Client: Which residue stands out at this site on the target, a DUF1652 domain-containing protein from Pseudomonas?

Consultant: A threonine in a loop just past a strand, touched by two loops of the starting nanobody. Every structure here, and every gain, loss or lack of change in binding, is a computed estimate rather than a measurement.

Client: The target sequence is: MPTRFEAARTLIESSFTPFDCKCTLERDSFSVRIYDATDDMTHLVVTGIPLFKLDTPSGAQQVVDEIRAELAMTRLSSAGALSSF

The starting nanobody, numbered sequentially rather than by an antibody scheme, is: QVQLVESGGGLVQAGGSLRLSCAASGSISSNYAMGWYRQAPGKERELVAAIFSSGSTYYADSVKGRFTISRDNAKNTVYLQMNSLKPEDTAVYYCNFQETRRNVLVVGADGYWGKGTPVTVSS

A model of the two together, with the target as the first chain:
Amino acid sequence: MPTRFEAARTLIESSFTPFDCKCTLERDSFSVRIYDATDDMTHLVVTGIPLFKLDTPSGAQQVVDEIRAELAMTRLSSAGALSSF
Amino acid sequence: QVQLVESGGGLVQAGGSLRLSCAASGSISSNYAMGWYRQAPGKERELVAAIFSSGSTYYADSVKGRFTISRDNAKNTVYLQMNSLKPEDTAVYYCNFQETRRNVLVVGADGYWGKGTPVTVSS
Repeated sequence: MPTRFEAARTLIESSFTPFDCKCTLERDSFSVRIYDATDDMTHLVVTGIPLFKLDTPSGAQQVVDEIRAELAMTRLSSAGALSSF
Repeated sequence: QVQLVESGGGLVQAGGSLRLSCAASGSISSNYAMGWYRQAPGKERELVAAIFSSGSTYYADSVKGRFTISRDNAKNTVYLQMNSLKPEDTAVYYCNFQETRRNVLVVGADGYWGKGTPVTVSS
């Protein structure tokens, strides 16, 4: 497992409270799963994110911002309070 | 509008294989996700695997390495190859189609559902 991704992965995985978030690495990309840990129910999946997004904090923050926008558009953001507007 | 027809379910012994099919017809947009969900008795429906119009795929951890989702573009059909089946895979399997933005699948969003195909894995 490449250690260069751990800080960026941690940033992404910690950015969606009260939802939980898991990043899964593939060969050329990664996916993000947003879910509710109390019942293990998936709310949103994004796939095919280029691995270079994990090379810098700004790339990782861009991923967070795009997923937050998707959550806001899906009304799932009302459960997350931060995006309920 | 989109219509979905599932097939391929049945009874199989543990360790066996099944291949599910989901044929889509109607107005197919350029950006979509097609997914397989399953619902076991007494449980909520859960996402199993998805394939996006881009070709990107997603698998739940419980099936990764055993199930493969694929697509035949000419037939607008998505397949779920289920290998090394376990009794825990017993469920009704549903196909879902949703229009989406760039490799995003939102569970519970509006979309089109098949009527389901039952799968039973005996020990």

How do they meet?

Consultant: That threonine is the target's Thr47, contacted by the binder's Phe52 and Ser56 in CDR2 and Asn103 in CDR3. CDR3 also pairs backbone to backbone with the target strand running from Met41 to Val46, and reaches Glu70 and Thr74 on a target helix.

Client: Does Phe52→Val + Ser56→Leu + Asn103→Val do anything to binding at all?

Consultant: Yes, it is predicted to weaken it greatly. In the start, Phe52 packs against the target's Thr47, Ser56 hydrogen-bonds to it, and Asn103 bonds to its backbone. Valine and leucine side chains cannot hydrogen-bond, which may be why no reliable complex emerges, though the three substitutions cannot be separated.

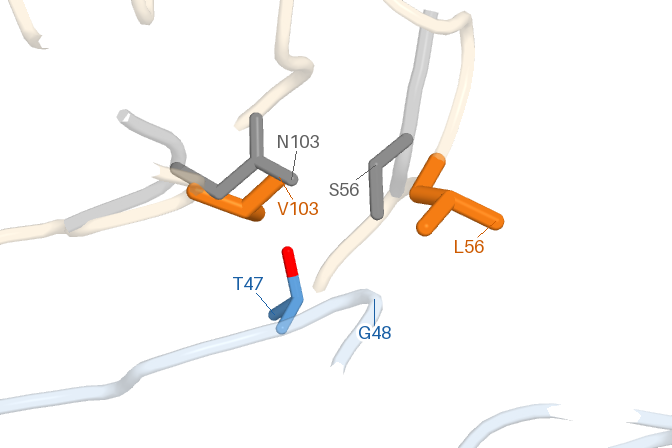
Asn103→Val and Ser56→Leu beside target Thr47 and Gly48, with old side chains gray, new ones orange and target residues blue. Each close-up shows one of several predicted models, with close polar atoms joined by dashes; some don't hold up in repeat predictions, and the text doesn't count them.

Client: We are deciding which designs to keep, so should Ser56→Thr + Val104→Thr bind worse than the running best, still the start?

Consultant: Yes, far worse by prediction. Val104, in CDR3, lies against the target's Leu44, Val46 and Glu70. Threonine has a similar shape there and preserves a hydroxyl at position 56, yet this design has no dependable pose. The contacts don't explain so large a loss.

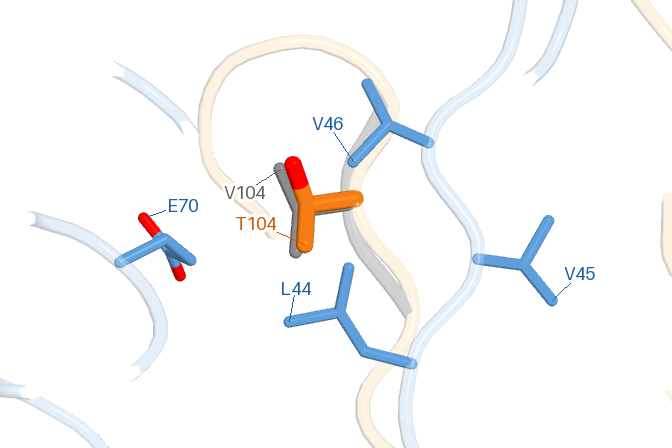
Val104→Thr with target Leu44, Val45, Val46 and Glu70.

Client: Does Ser56→Thr + Gly111→Ser hurt binding?

Consultant: No, it is predicted to help, and this becomes the running best. Thr56 keeps the hydrogen bond to the target's Thr47, and the binder's Val106 gains packing on the target's Leu44. Position 111, in CDR3, makes no lasting contact before or after. Both new residues could stiffen their loops, but neither can be credited alone.

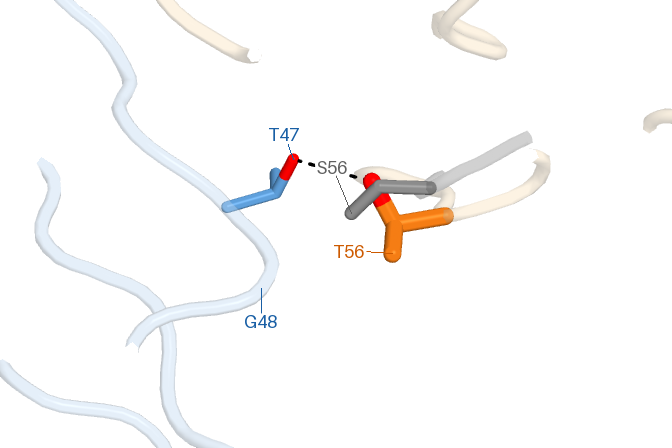
Ser56→Thr near target Thr47 and Gly48.

Client: Suppose Arg101→Leu + Asn103→Arg + Val104→Leu were present in CDR3. Would this become a poorer binder?

Consultant: Yes, a far poorer one in the model, with no trustworthy pose. In the running best, Arg101 rests on the target's Met73, Asn103 holds its Thr47, and Val104 fits against its strand and helix. Bulkier residues at 103 and 104 may crowd the pairing between the chains.

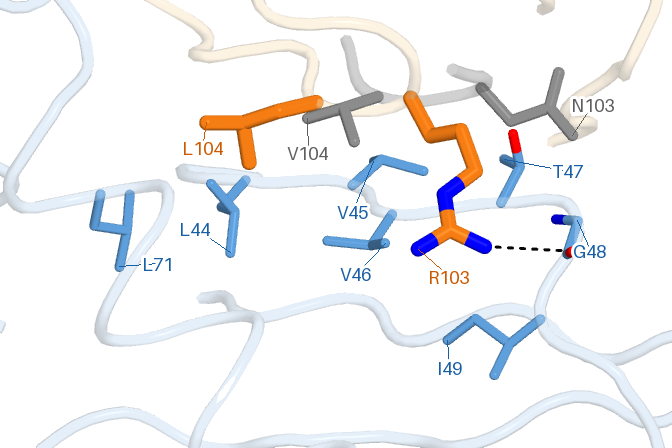
Asn103→Arg and Val104→Leu along the target stretch from Leu44 to Ile49, with Leu71.

Client: Would you expect Asn103→His + Val107→Leu to help the binder engage the target?

Consultant: No, I would expect it to hinder engagement severely. Val107, further along CDR3, packs on the target's Thr42 and His43 and shares a backbone hydrogen bond with His43. Leucine favors strands less than valine, and histidine places its polar atoms differently from asparagine. Either might explain why no convincing complex forms.

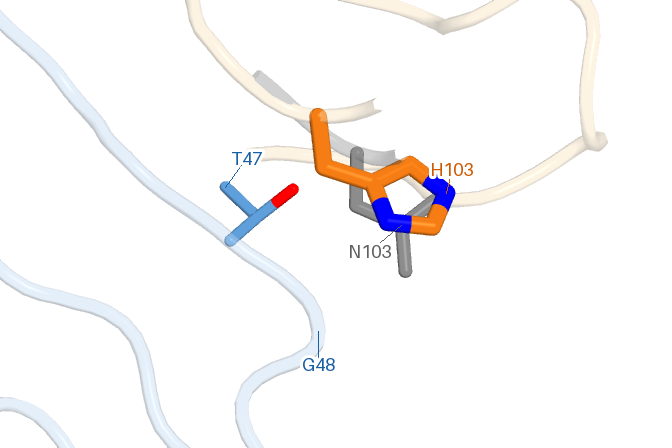
Asn103→His next to target Thr47 and Gly48.

Client: Does Phe52→Asn + Thr57→His in CDR2 affect binding at all?

Consultant: Yes, predicted binding falls sharply, and the binder cannot be placed with confidence. Thr57 only grazes the target's Thr47, whereas Phe52 packs against it. Losing that broad ring is the likelier cause, although histidine may contribute.

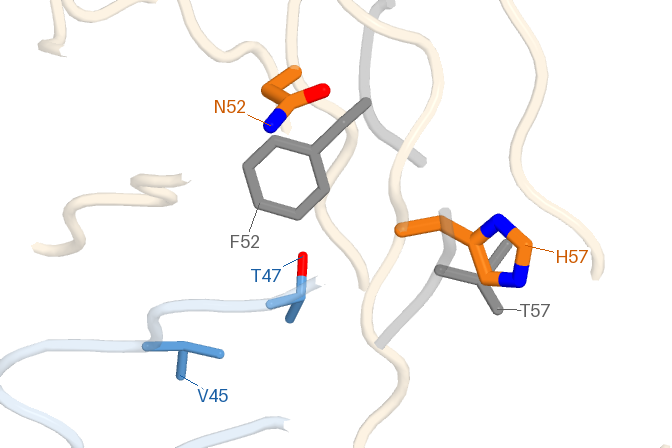
Phe52→Asn and Thr57→His with target Val45 and Thr47.

Client: For our shortlist, should Asn103→Thr + Leu105→Val + Val107→Ile bind worse than the running best?

Consultant: Yes, much worse, as computed. The original residues hydrogen-bond through their backbones to the target's Thr47, Val45 and His43 respectively. All three replacements generally suit strands, yet no reliable pose remains, suggesting that side-chain fit matters as well.

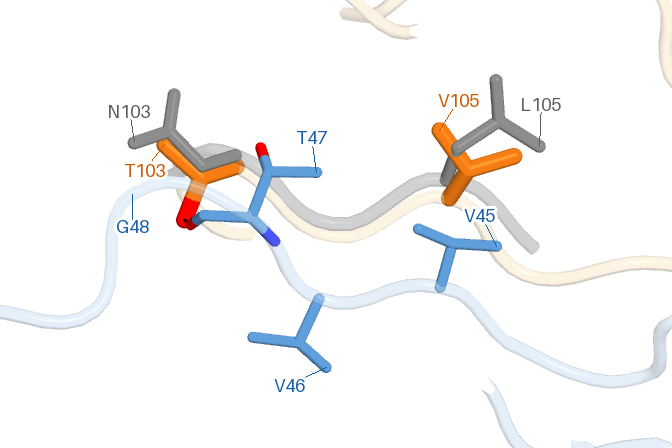
Asn103→Thr and Leu105→Val alongside target Val45, Val46, Thr47 and Gly48.

Client: Does Tyr58→Arg + Asn103→Ser hurt binding?

Consultant: Yes, it is predicted to hurt badly, leaving the pose uncertain. Tyr58, in CDR2, packs on the target's Val45 and hydrogen-bonds to its Arg33. Arginine would bring like charges together, while serine at 103 may be too short to reproduce asparagine's hold on the target's Thr47.

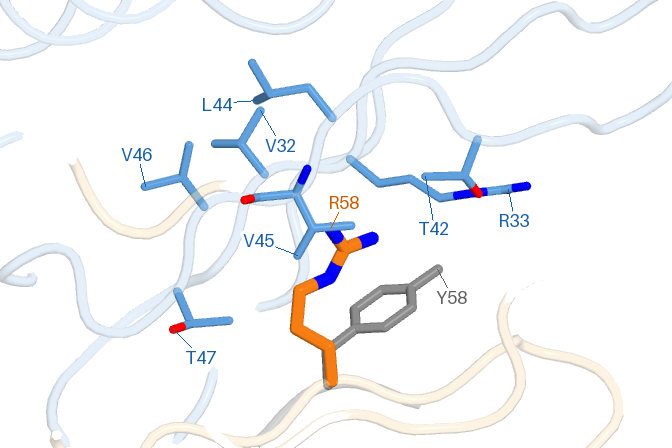
Tyr58→Arg, with the variant laid onto the earlier design's pose, near target Arg33, Val45 and Thr47.

Client: Suppose we had Tyr58→Phe + Asn103→Gly. Would the binder be poorer?

Consultant: Yes, far poorer by prediction, with no credible complex. Phenylalanine keeps the ring but lacks the hydroxyl for bonding to the target's Arg33. Glycine removes the side chain facing the target's Thr47 and probably loosens CDR3. I suspect that more, but this pair cannot settle it.

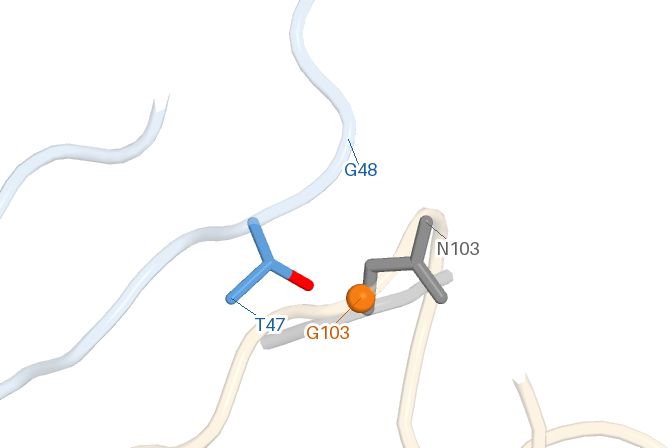
Asn103→Gly beside target Thr47 and Gly48.

Client: Would you expect Thr56→Asn + Tyr58→Gln to help engagement?

Consultant: No, modelled engagement is much worse. Asn56 merely packs on the target's Thr47 where threonine hydrogen-bonded. Gln58 still touches the target's Val45 but trades the bond to Arg33 for one to Ser31. The binder's Glu46, Leu47 and Phe52 gain packing, while its Asn103 loses a hydrogen bond to the target's Thr47 backbone. Extra packing apparently cannot make up for what is lost.

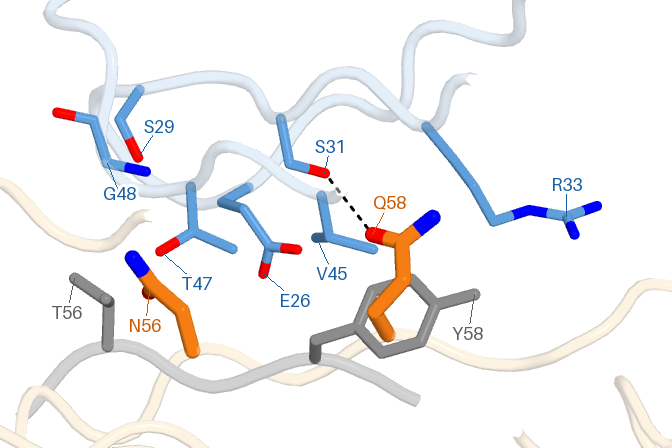
Thr56→Asn and Tyr58→Gln with target Ser31, Arg33, Val45 and Thr47.

Client: Does Thr57→Tyr + Tyr58→Phe + Val104→Thr do anything to binding?

Consultant: Yes, it is predicted to strengthen it, and all three substitutions join the running best. Tyr57 only brushes the target's Thr47, as threonine did. Phe58 packs on the target's Arg33 and Val45 without the hydrogen bond, and Thr104 keeps valine's contacts. The binder's Asn103 exchanges packing on Thr47 for another hydrogen bond, and its framework Glu46 replaces Glu44 against the target's Met41. No single substitution earns the credit. Phe58 and Thr104 both appeared in losing designs, so their effects seem to depend on their company.

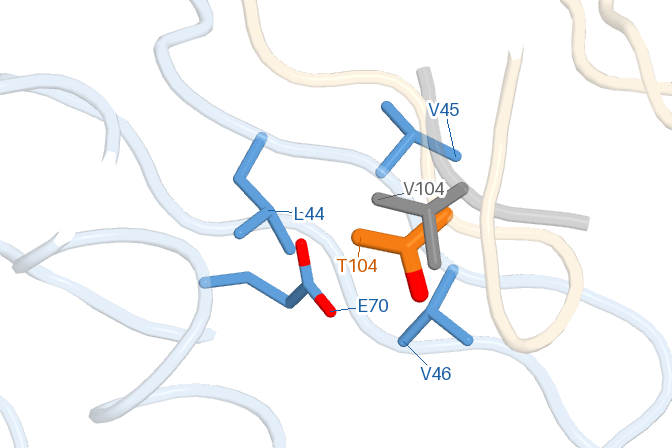
Val104→Thr amid target Leu44, Val45, Val46 and Glu70.

Client: In choosing what to keep, should we expect Phe52→His + Leu105→Trp to bind worse than the running best?

Consultant: Yes, far worse in the prediction, which finds no secure pose. Histidine offers the target's Thr47 a smaller, more polar ring than phenylalanine. Leu105 pairs with the target's Val45 through its backbone, and bulky tryptophan may disturb that alignment.

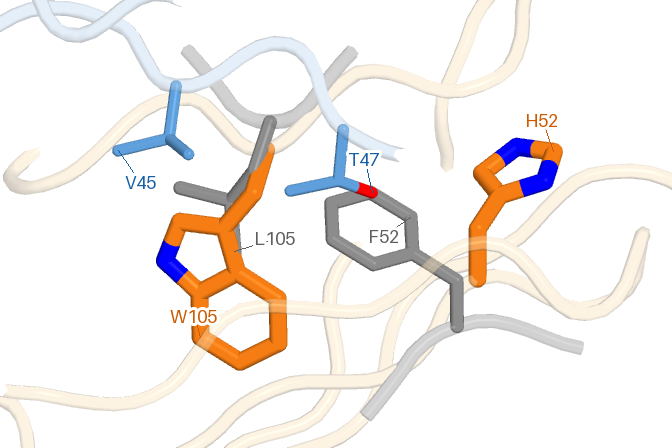
Phe52→His and Leu105→Trp near target Val45 and Thr47.

Client: Does Arg101→Pro + Leu105→Ile hurt binding?

Consultant: Yes, it plainly hurts predicted binding. Ile105 keeps the backbone bond to the target's Val45. In the running best, however, Arg101 packs against the target's Glu70 and forms a salt bridge with it, while proline makes no lasting contact. The binder's Asn103 also loses a hydrogen bond to Thr47. The missing charge and an altered loop shape are plausible causes.

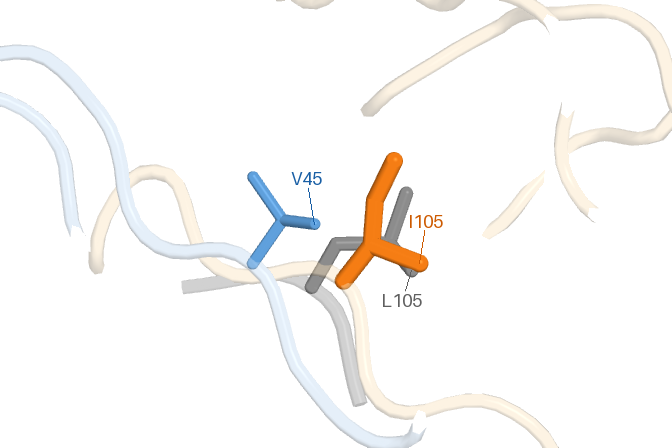
Leu105→Ile next to target Val45.

Client: Suppose Leu105→Met + Gly108→Arg were present. Would that make a poorer binder?

Consultant: Yes, a much poorer one is predicted, without a dependable pose. Methionine could in principle keep leucine's backbone bond to the target's Val45, and Gly108 has no steady target contact, so contacts explain little. CDR3 may need glycine's flexibility there.

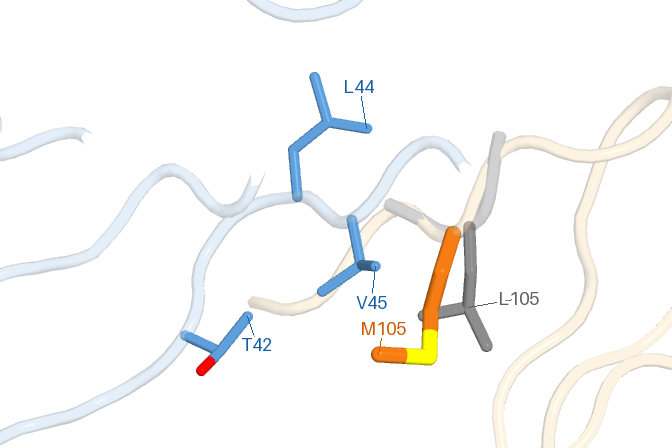
Leu105→Met with target Thr42, Leu44 and Val45.

Client: Would you expect Tyr57→Val + Phe58→Thr + Arg101→Leu to help engagement?

Consultant: No, it is expected to hinder it greatly, and no reliable complex appears. Tyr57 has little contact to lose, but the design removes both the ring on the target's Arg33 and Val45 and the charge paired with its Glu70. Either loss could matter.

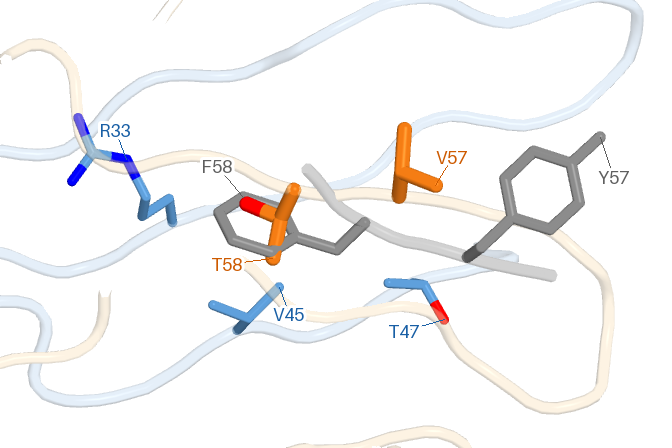
Tyr57→Val and Phe58→Thr near target Arg33, Val45 and Thr47.

Client: Does Ser54→Asp + Val106→Ile change binding at all?

Consultant: Yes, predicted binding strengthens, making this the running best. In CDR2, Ser54 has no steady contact and Asp54 just skims the target's Gly48. In CDR3, Val106 packs on the target's Leu44 and Thr74, and isoleucine also reaches Glu70 and Leu71. Its extra carbon probably fills space between strand and helix, though aspartate may share the credit.

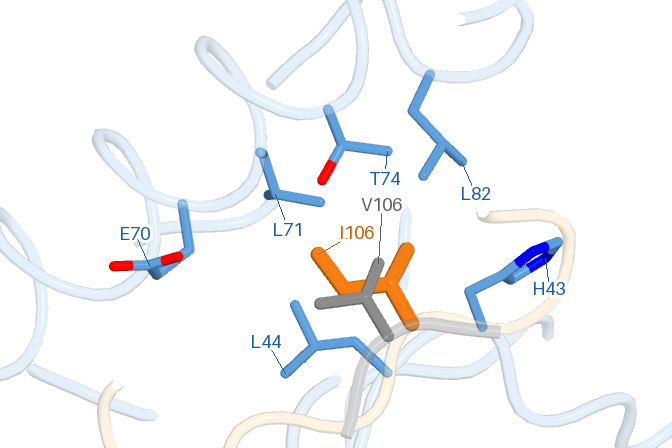
Val106→Ile among target His43, Leu44, Glu70, Leu71, Thr74 and Leu82.

Client: Which design is best overall?

Consultant: That one, predicted to bind far better than the start, with a confidently modelled interface. It carries Ser54→Asp + Ser56→Thr + Thr57→Tyr + Tyr58→Phe + Val104→Thr + Val106→Ile + Gly111→Ser.

Its sequence is: QVQLVESGGGLVQAGGSLRLSCAASGSISSNYAMGWYRQAPGKERELVAAIFSDGTYFYADSVKGRFTISRDNAKNTVYLQMNSLKPEDTAVYYCNFQETRRNTLIVGADSYWGKGTPVTVSS

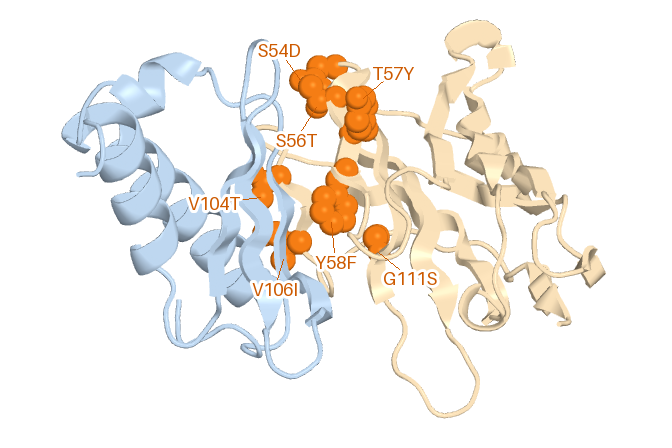
The whole final complex, with the target pale blue, the binder pale orange and side chains that differ from the start as orange spheres.

Client: So what does this target want from a binder?

Consultant: The predictions favor a CDR3 whose Asn103, Leu105 and Val107 pair with the target's backbone at Thr47, Val45 and His43. Between them, they favor a compact, branched residue at 104 and isoleucine at 106, facing the target's Leu44 and the helix. The binder's Arg101 and Arg102 supply positive charge for the target's Glu70. In CDR2, the favored features are phenylalanine at 52 and a small hydroxyl side chain at 56 against the target's Thr47, and an aromatic ring at 58 over its Val45 and Arg33.

The predictions argue against replacing Phe52, Arg101, Asn103, Leu105 or Val107, or losing the ring at 58. Every such design fares worse, though each carries more than one substitution, so the case against any single change is an inference.